# Side-chain replacements in a nanobody against a Methanobrevibacter protein

The target was a formylmethanofuran dehydrogenase subunit E domain-containing protein from Methanobrevibacter.

Target sequence: MIKKFEDVTKFHGHECPGSAIGYKAAKIAAEKLNINPSEDEEIVAIVENDSCAVDSIQVVLSCTFGKGNLIFNDYGKGVYTIINRKENKAIRLSMKESFNPMKINPEFGSLKEKERNSSINNEEKKLLSKVTSEICNYIINMPDDEIFSIEEVKIDIPEKANIYKSIVCDKCGELTSEHRLKKYGKERVCIPCYESLKNK

Starting nanobody, numbered sequentially along the chain: EVQLVESGGGLVQPGGSLTLSCAASGFPFSDYFMAWYRQAPGKKRELVAGIFTNGIAGYMDSVKGRFTISRDNAKNSVYLQMNSLRAEDTAVYYCAAFGDVNDPDYNYWGQGTLVTVSS

Structure prediction before any mutation:
């Protein structure tokens, strides 16, 4: 059963336009790819940013960093690619240049600035919460093609996560997954220790 | 108990105008984000325009410049002025009210009013 936006806000800790955008993206992908989250899932999400939208994708599609079916490519792009391995289908959602969530209600920007500067009073906090809720409702209910360019794509399906044993780093003694250890002479060391040794 | 009643739909020629009205009752209207949606035959229901509790309005790109949403909190009413109507505006138009996004029991929908744009 597809999770609701309330489940996203419970997970994320609050409402924000980014989580509404991610919720919309996840819903679009679920519809177009015929996703049923109640199954042990062959769903993979590739996210090209680390914004609040990513939390919504994790909650709604059950694509999580820890399960290894959420892949983060740190490009800063408003792009989400969802893959259904069983159906051998993938959809790419790219945020449109014409979409700007900060322009939906200009009061949001001004109230967020007051919150950042610690100059917001209690009435303004209540207004910010109300405006944020209204913006989220607006985004969730917008036509799909006013937020995203939506494209069926062909993509190399990432392999499922492997289980690796952990062994200690020979320099710092901290447990490290064996496939992430680096060779430095006769030793196997974690990446931070390897970089430290290489620089000195 | 809660009612949203749309009116003002009808048959109109391309280039014509209509004003849709939505009368609301049974909830604290001034605290709700109000919106107009439309559903054309064989298509999903989609947002047309929304109006925030502070009166700021947002519009779908296909209607921007032609449609105007407004609200009158004293009369618990929301309006959609539709100008320069086109055949593609033909749809059933629905009034909707949205409360706090974390409280799903506060979302309300009207029955719809048919707008037909035909020569």
């Amino acid at each position: 059963m597809i999770k609701k936006f309330e489940d996203v806000t419970k997970f994320h800790g609050h409402e924000c336009p980014g989580s509404a955008i991610g919720y919309k993206a996840a819903k679009i992908a679920a519809e177009k790819l015929n996703i049923n989250p109640s199954e042990d899932e062959e769903i993979v999400a590739i996210v090209e940013n680390d914004s609040c939208a990513v939390d919504s994708i994790q909650v709604v599609l059950s694509c999580t960093f820890g399960k290894g079916n959420l892949i983060f490519n740190d490009y800063g792009k408003g792009v989400y690619t969802i893959i259904n391995r069983k159906e051998n289908k993938a959809i790419r959602l790219s945020m449109k240049e014409s979409f700007n969530p900060m322009k939906i209600n200009p009061e949001f920007g001004s109230l967020k600035e007051k919150e950042r500067n610690s100059s917001i009073n209690n009435e303004e906090k209540k207004l910010l919460s109300k405006v944020t809720s209204e913006i989220c409702n607006y985004i969730i209910n917008m036509p799909d093609d006013e937020i995203f360019s939506i494209e069926e794509v062909k993509i190399d399906i990432p392999e499922k996560a492997n289980i690796y044993k952990s062994i200690v780093c020979d320099k710092c003694g901290e447990l490290t997954s064996e496939h992430r250890l680096k060779k430095y002479g006769k030793e196997r060391v974690c990446i931070p220790c390897y970089e430290s040794l290489k620089n000195k | 108990e809660v009612q949203l009643v749309e009116s003002g739909g009808g048959l109109v020629q391309p280039g014509g105008s209509l004003t849709l009205s939505c009368a609301a009752s049974g909830f604290p209207f001034s605290d709700y984000f109000m919106a107009w949606y439309r559903q054309a035959p064989g298509k999903k229901r989609e947002l047309v325009a929304g109006i925030f509790t502070n009166g700021i309005a947002g519009y779908m790109d296909s209607v921007k410049g032609r449609f105007t949403i407004s609200r009158d909190n004293a009369k618990n009413s929301v309006y959609l002025q539709m100008n320069s109507l086109r055949a593609e505006d033909t749809a059933v138009y629905y009034c909707a009210a949205f409360g706090d996004v974390n409280d799903p029991d506060y979302n309300y929908w009207g029955q719809g009013t048919l707008v037909t744009v035909s020569s």

All structures and effects on binding were predicted by computer rather than measured.

## Mutant 1: P104→S

With P104→S in CDR3, the binder was predicted to bind about as before. Both proline and serine only grazed target E6, so exchanging the rigid ring for a small hydroxyl side chain apparently mattered little. Binder L47 lost its contact with target M142. The starting design remained the running best.

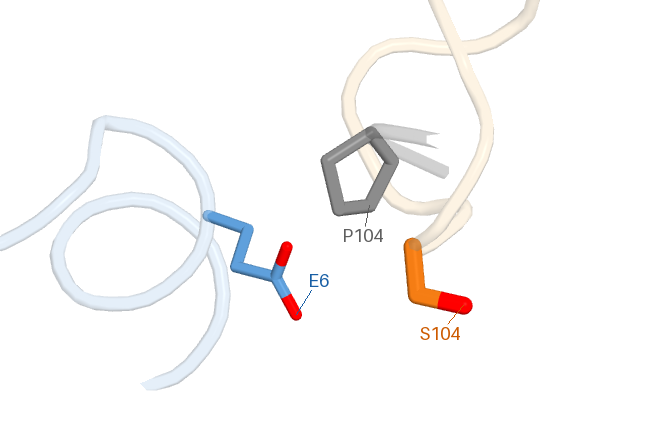
P104→S near target E6, with the old side chain gray, the new one orange and the target's residues blue. The close-ups each come from a single predicted structure, whose polar contacts are dashed; the description keeps to bonds found in a majority of the models.

## Mutant 2: F98→T

Once F98→T was in CDR3, predicted affinity was higher. Phenylalanine had rested against target N137; threonine kept that contact and added a hydrogen bond, probably suiting the polar amide better. Elsewhere, binder K44 gained a salt bridge to target D144, while binder L47, T53 and G99 lost contacts. The mutant became the running best.

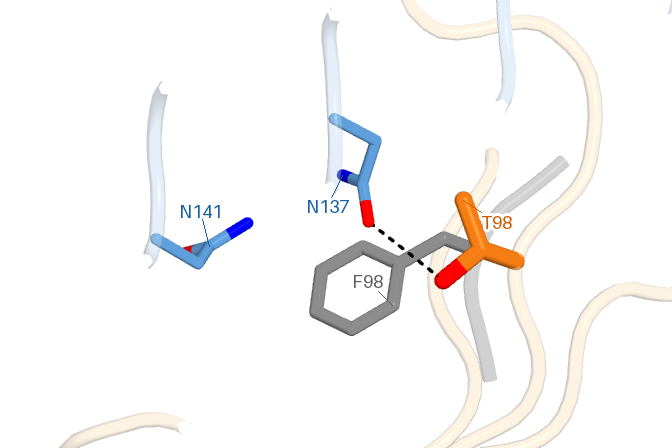
F98→T beside target N137 and N141.

## Mutant 3: F33→H

Applied to the running best, F33→H in CDR1 strongly disfavored modelled binding. Phenylalanine had lain against target E134 and Y138, and the mutant could not be placed reliably on the target. The smaller, more polar imidazole probably covered this helical surface poorly.

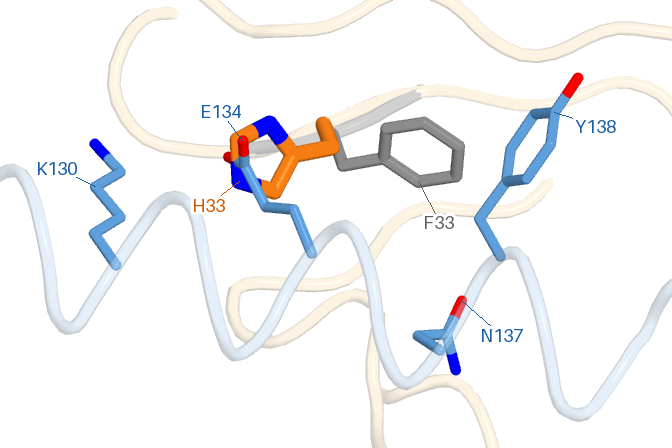
F33→H laid onto the earlier pose, with target K130, E134, N137 and Y138.

## Mutant 4: D31→S

The CDR1 replacement D31→S was a predicted regression from the running best. Aspartate had held target K130 through a salt bridge and a backbone hydrogen bond, whereas serine merely brushed target K130 and N137. The binder also shifted, and its K44, F52 and T53 lost contacts, so the cost could not be assigned to charge alone.

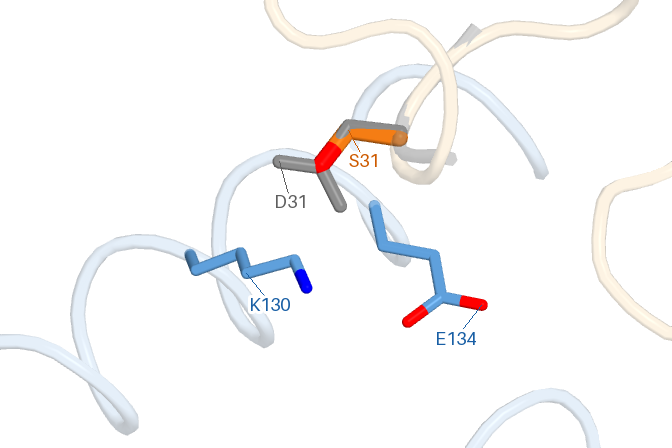
D31→S near target K130 and E134, with the old binder laid onto the new pose.

## Mutant 5: N54→H

With N54→H in CDR2, the binder was expected to bind far less avidly. Asparagine had hydrogen-bonded to target N105 and E107, and histidine left the binding arrangement uncertain. Its larger ring may have been unable to reproduce the amide's bonding geometry.

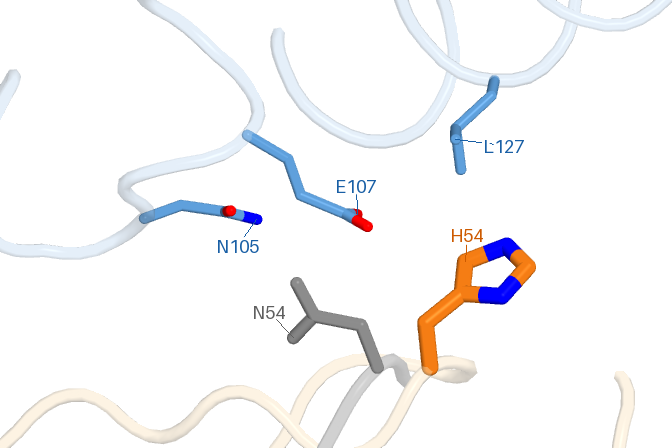
N54→H beside target N105, E107 and L127.

## Mutant 6: F52→D

Once F52→D was in CDR2, computed affinity was much lower. Phenylalanine had nestled among target I104, N105, E134, I135 and Y138. No dependable complex emerged with aspartate, which plausibly removed broad nonpolar packing while putting a negative charge near target E134.

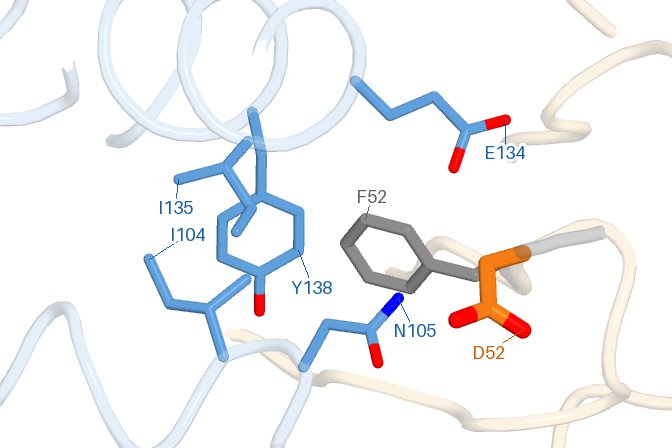
F52→D laid onto the earlier pose, with target I104, N105, E134, I135 and Y138.

## Mutant 7: G58→Y

Applied to the running best, G58→Y in CDR2 heavily disfavored predicted binding. Glycine had made only glancing contact with target Y138, and the mutant's position on the target was unresolved. There was probably too little room for a bulky side chain.

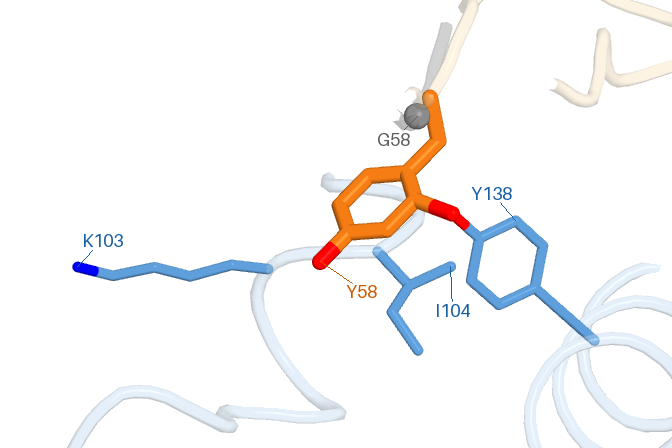
G58→Y beside target K103, I104 and Y138.

## Mutant 8: F33→E

F33→E in CDR1 was a large computed regression from the running best. The ring that had met target E134 and Y138 was gone, and no reliable binding mode was found. Lost aromatic packing was a likely cause, perhaps compounded by repulsion from target E134.

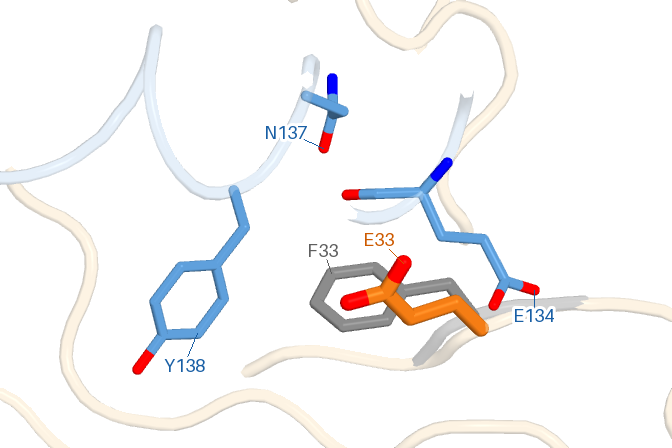
F33→E laid onto the earlier pose, with target E134, N137 and Y138.

## Mutant 9: P104→L

With P104→L in CDR3, the binder was predicted to bind less avidly. Proline had no consistent target contact in the running best, whereas leucine reached target F5. Meanwhile, salt bridges from binder D31 to target K130 and from binder K44 to target D144 disappeared. The contacts did not establish a cause, but an added hydrophobic contact was no guarantee of improvement.

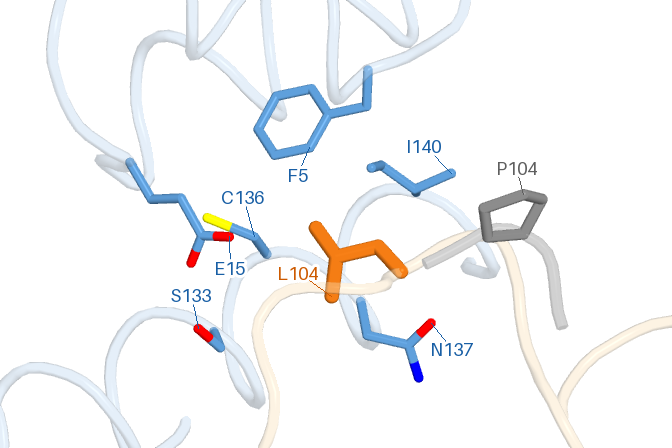
P104→L near target F5, E15, N137 and I140, with the old binder laid onto the new pose.

## Mutant 10: I56→T

Once I56→T was in CDR2, modelled affinity was higher. Isoleucine had leaned on target P106; threonine instead met target N105 and hydrogen-bonded to it. Binder T53 also gained packing and a backbone hydrogen bond with target E134. These gains apparently outweighed the lost salt bridges from binder D31 and K44 to target K130 and D144. The replacement joined F98→T in the running best.

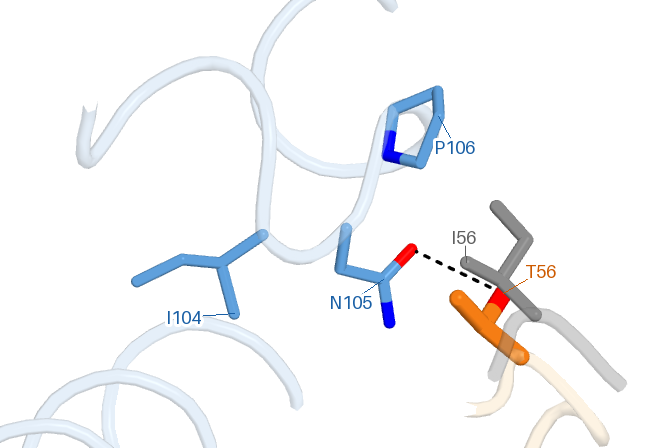
I56→T beside target I104, N105 and P106.

## Mutant 11: F52→V

Applied to the running best, F52→V in CDR2 sharply disfavored computed binding. Phenylalanine had spanned the patch from target I104 to Y138, and valine yielded no trustworthy complex. Although hydrophobic, it was probably too short to cover the same surface.

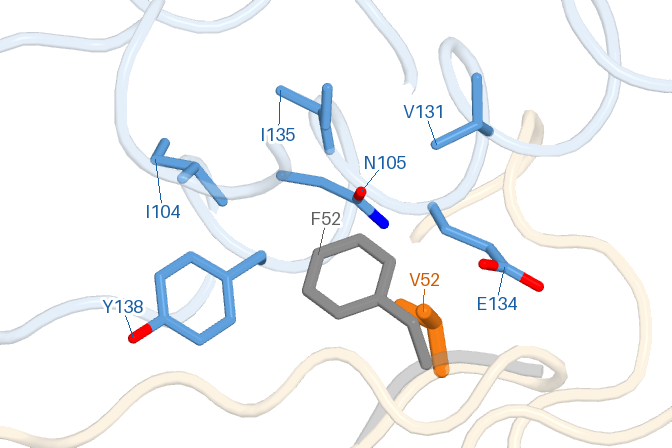
F52→V laid onto the earlier pose, with target I104, E134, I135 and Y138.

## Mutant 12: F52→L

F52→L in CDR2 was a large predicted regression from the running best. Leucine came closer to phenylalanine in size, yet this mutant also lacked a settled placement. The patch around target I104, I135 and Y138 seemed to require a flat aromatic ring as well as nonpolar bulk.

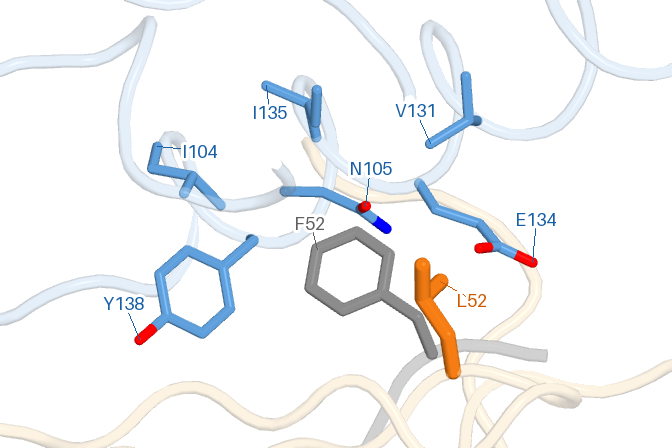
F52→L laid onto the earlier pose, with target I104, E134, I135 and Y138.

## Mutant 13: P104→H

With P104→H in CDR3, the binder was expected to bind much as before. Proline by now touched target I140. Histidine kept that contact, reached target Y23 and made a backbone hydrogen bond to target N137. Losses in CDR2 may have offset this: binder N54 no longer packed against target E107, and binder T56 lost its hydrogen bond to target N105. Proline was retained.

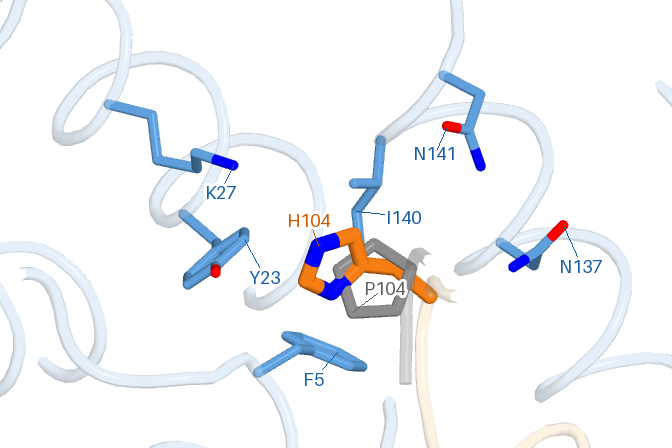
P104→H beside target Y23, N137 and I140.

## Mutant 14: T56→E

Once T56→E was in CDR2, predicted affinity was lower. Glutamate lay against target N105 and P106 but lacked threonine's hydrogen bond. Trading that bond for an unpaired charge was probably unfavorable, even though binder L47 regained contact with target M142.

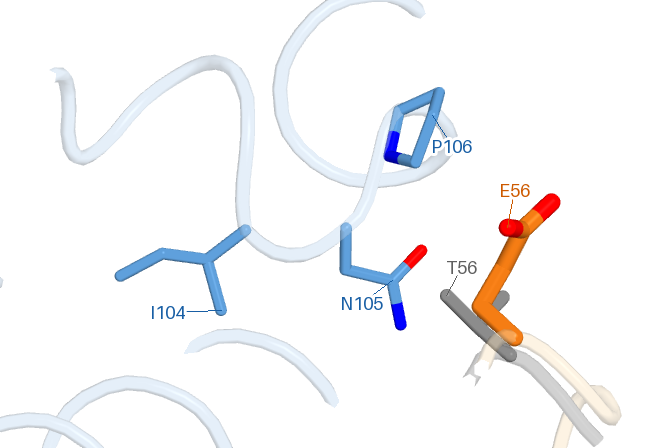
T56→E beside target I104, N105 and P106.

## Mutant 15: F33→R

Applied to the running best, F33→R in CDR1 strongly disfavored modelled binding. Arginine could in principle have paired with target E134, but no convincing complex resulted. A complementary charge apparently could not substitute for the phenyl ring's fit against target E134 and Y138.

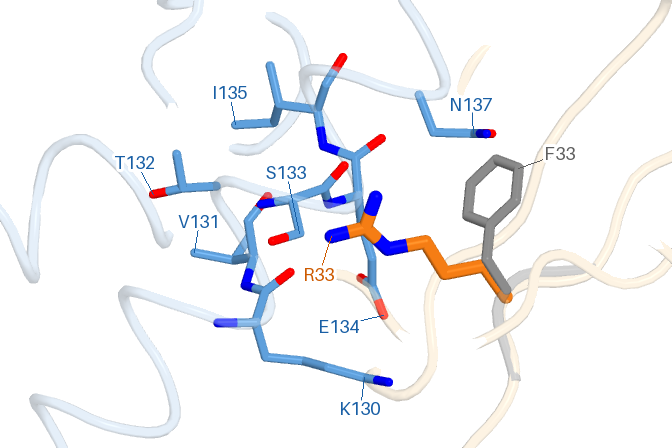
F33→R laid onto the earlier pose, with target K130, E134 and N137.

## Mutant 16: N102→S

N102→S in CDR3 brought essentially no predicted change from the running best. Asparagine had only skimmed target F5, E6, T9 and E15, and serine skimmed the same residues except T9. With so little contact, the side chain probably contributed little. Asparagine was kept.

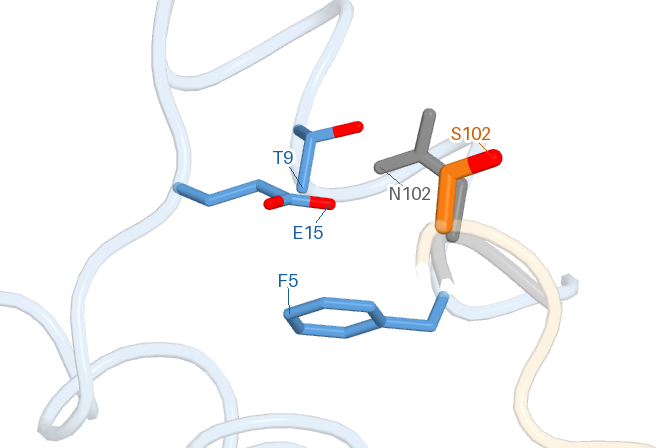
N102→S beside target F5, T9 and E15.

## Mutant 17: T56→D

With T56→D in CDR2, the binder was predicted to bind far less avidly. Threonine's packing and hydrogen bond with target N105 gave way to faint contact with target N105 and P106. Aspartate introduced the same charge as glutamate without its packing, which may explain the larger penalty.

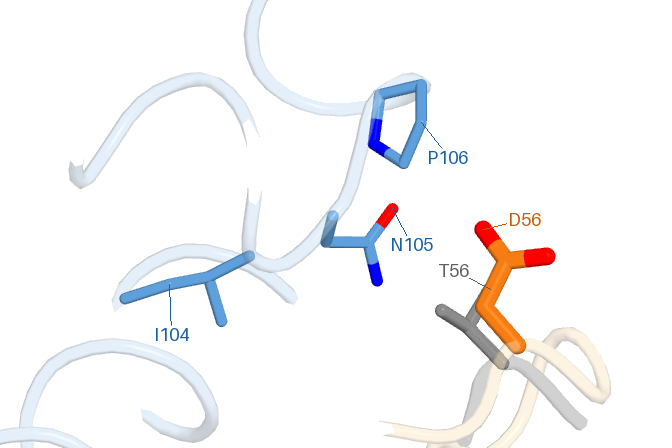
T56→D beside target I104, N105 and P106.

## Mutant 18: G58→V

Once G58→V was in CDR2, computed affinity was lower. Valine pressed against target Y138, which glycine had scarcely reached, but that tyrosine lost its packing with binder F52 and its backbone hydrogen bond with binder Y59. A new contact between binder F52 and target V131 did not compensate. Valine seemed to crowd out better interactions, and glycine was retained.

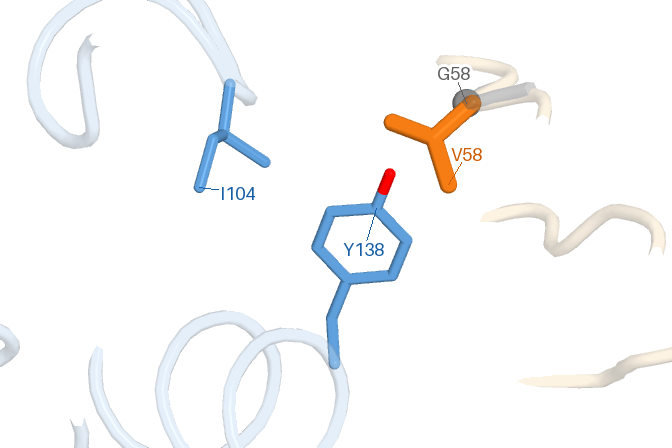
G58→V beside target I104 and Y138.

## The final design and the target's preferences

The best design carried I56→T/F98→T. It was predicted to bind far better than the starting nanobody, and its interface was modelled with confidence.

Final sequence: EVQLVESGGGLVQPGGSLTLSCAASGFPFSDYFMAWYRQAPGKKRELVAGIFTNGTAGYMDSVKGRFTISRDNAKNSVYLQMNSLRAEDTAVYYCAATGDVNDPDYNYWGQGTLVTVSS

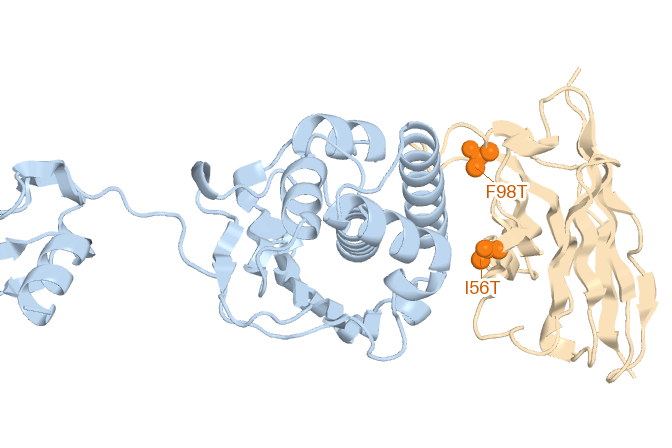
The final complex, with the target pale blue, the binder pale orange and the side chains of I56→T/F98→T as orange spheres.

The predictions favored phenylalanine at binder positions 33 and 52, both set against the target helix bearing E134 and Y138. Around this aromatic core they favored compact, neutral polar side chains: binder N54 facing target N105 and E107, binder T56 facing target N105, and threonine at binder position 98. The hydrogen bond that T98 first made to target N137 was not evident in the final complex, so the source of its benefit remained uncertain.

Aspartate was preferred to serine at binder position 31, beside target K130, and glycine at binder position 58 appeared to leave room for target Y138. Binder framework residues Y37, K44, L47, M60 and D61 also contacted the target but were not varied.

The predictions argued against replacing either core phenylalanine, even with a hydrophobic residue at binder position 52, and against histidine at 54, acidic side chains at 56 and added bulk at 58. Binder positions 102 and 104 were more tolerant, except for leucine at 104, but no replacement tried there improved predicted binding.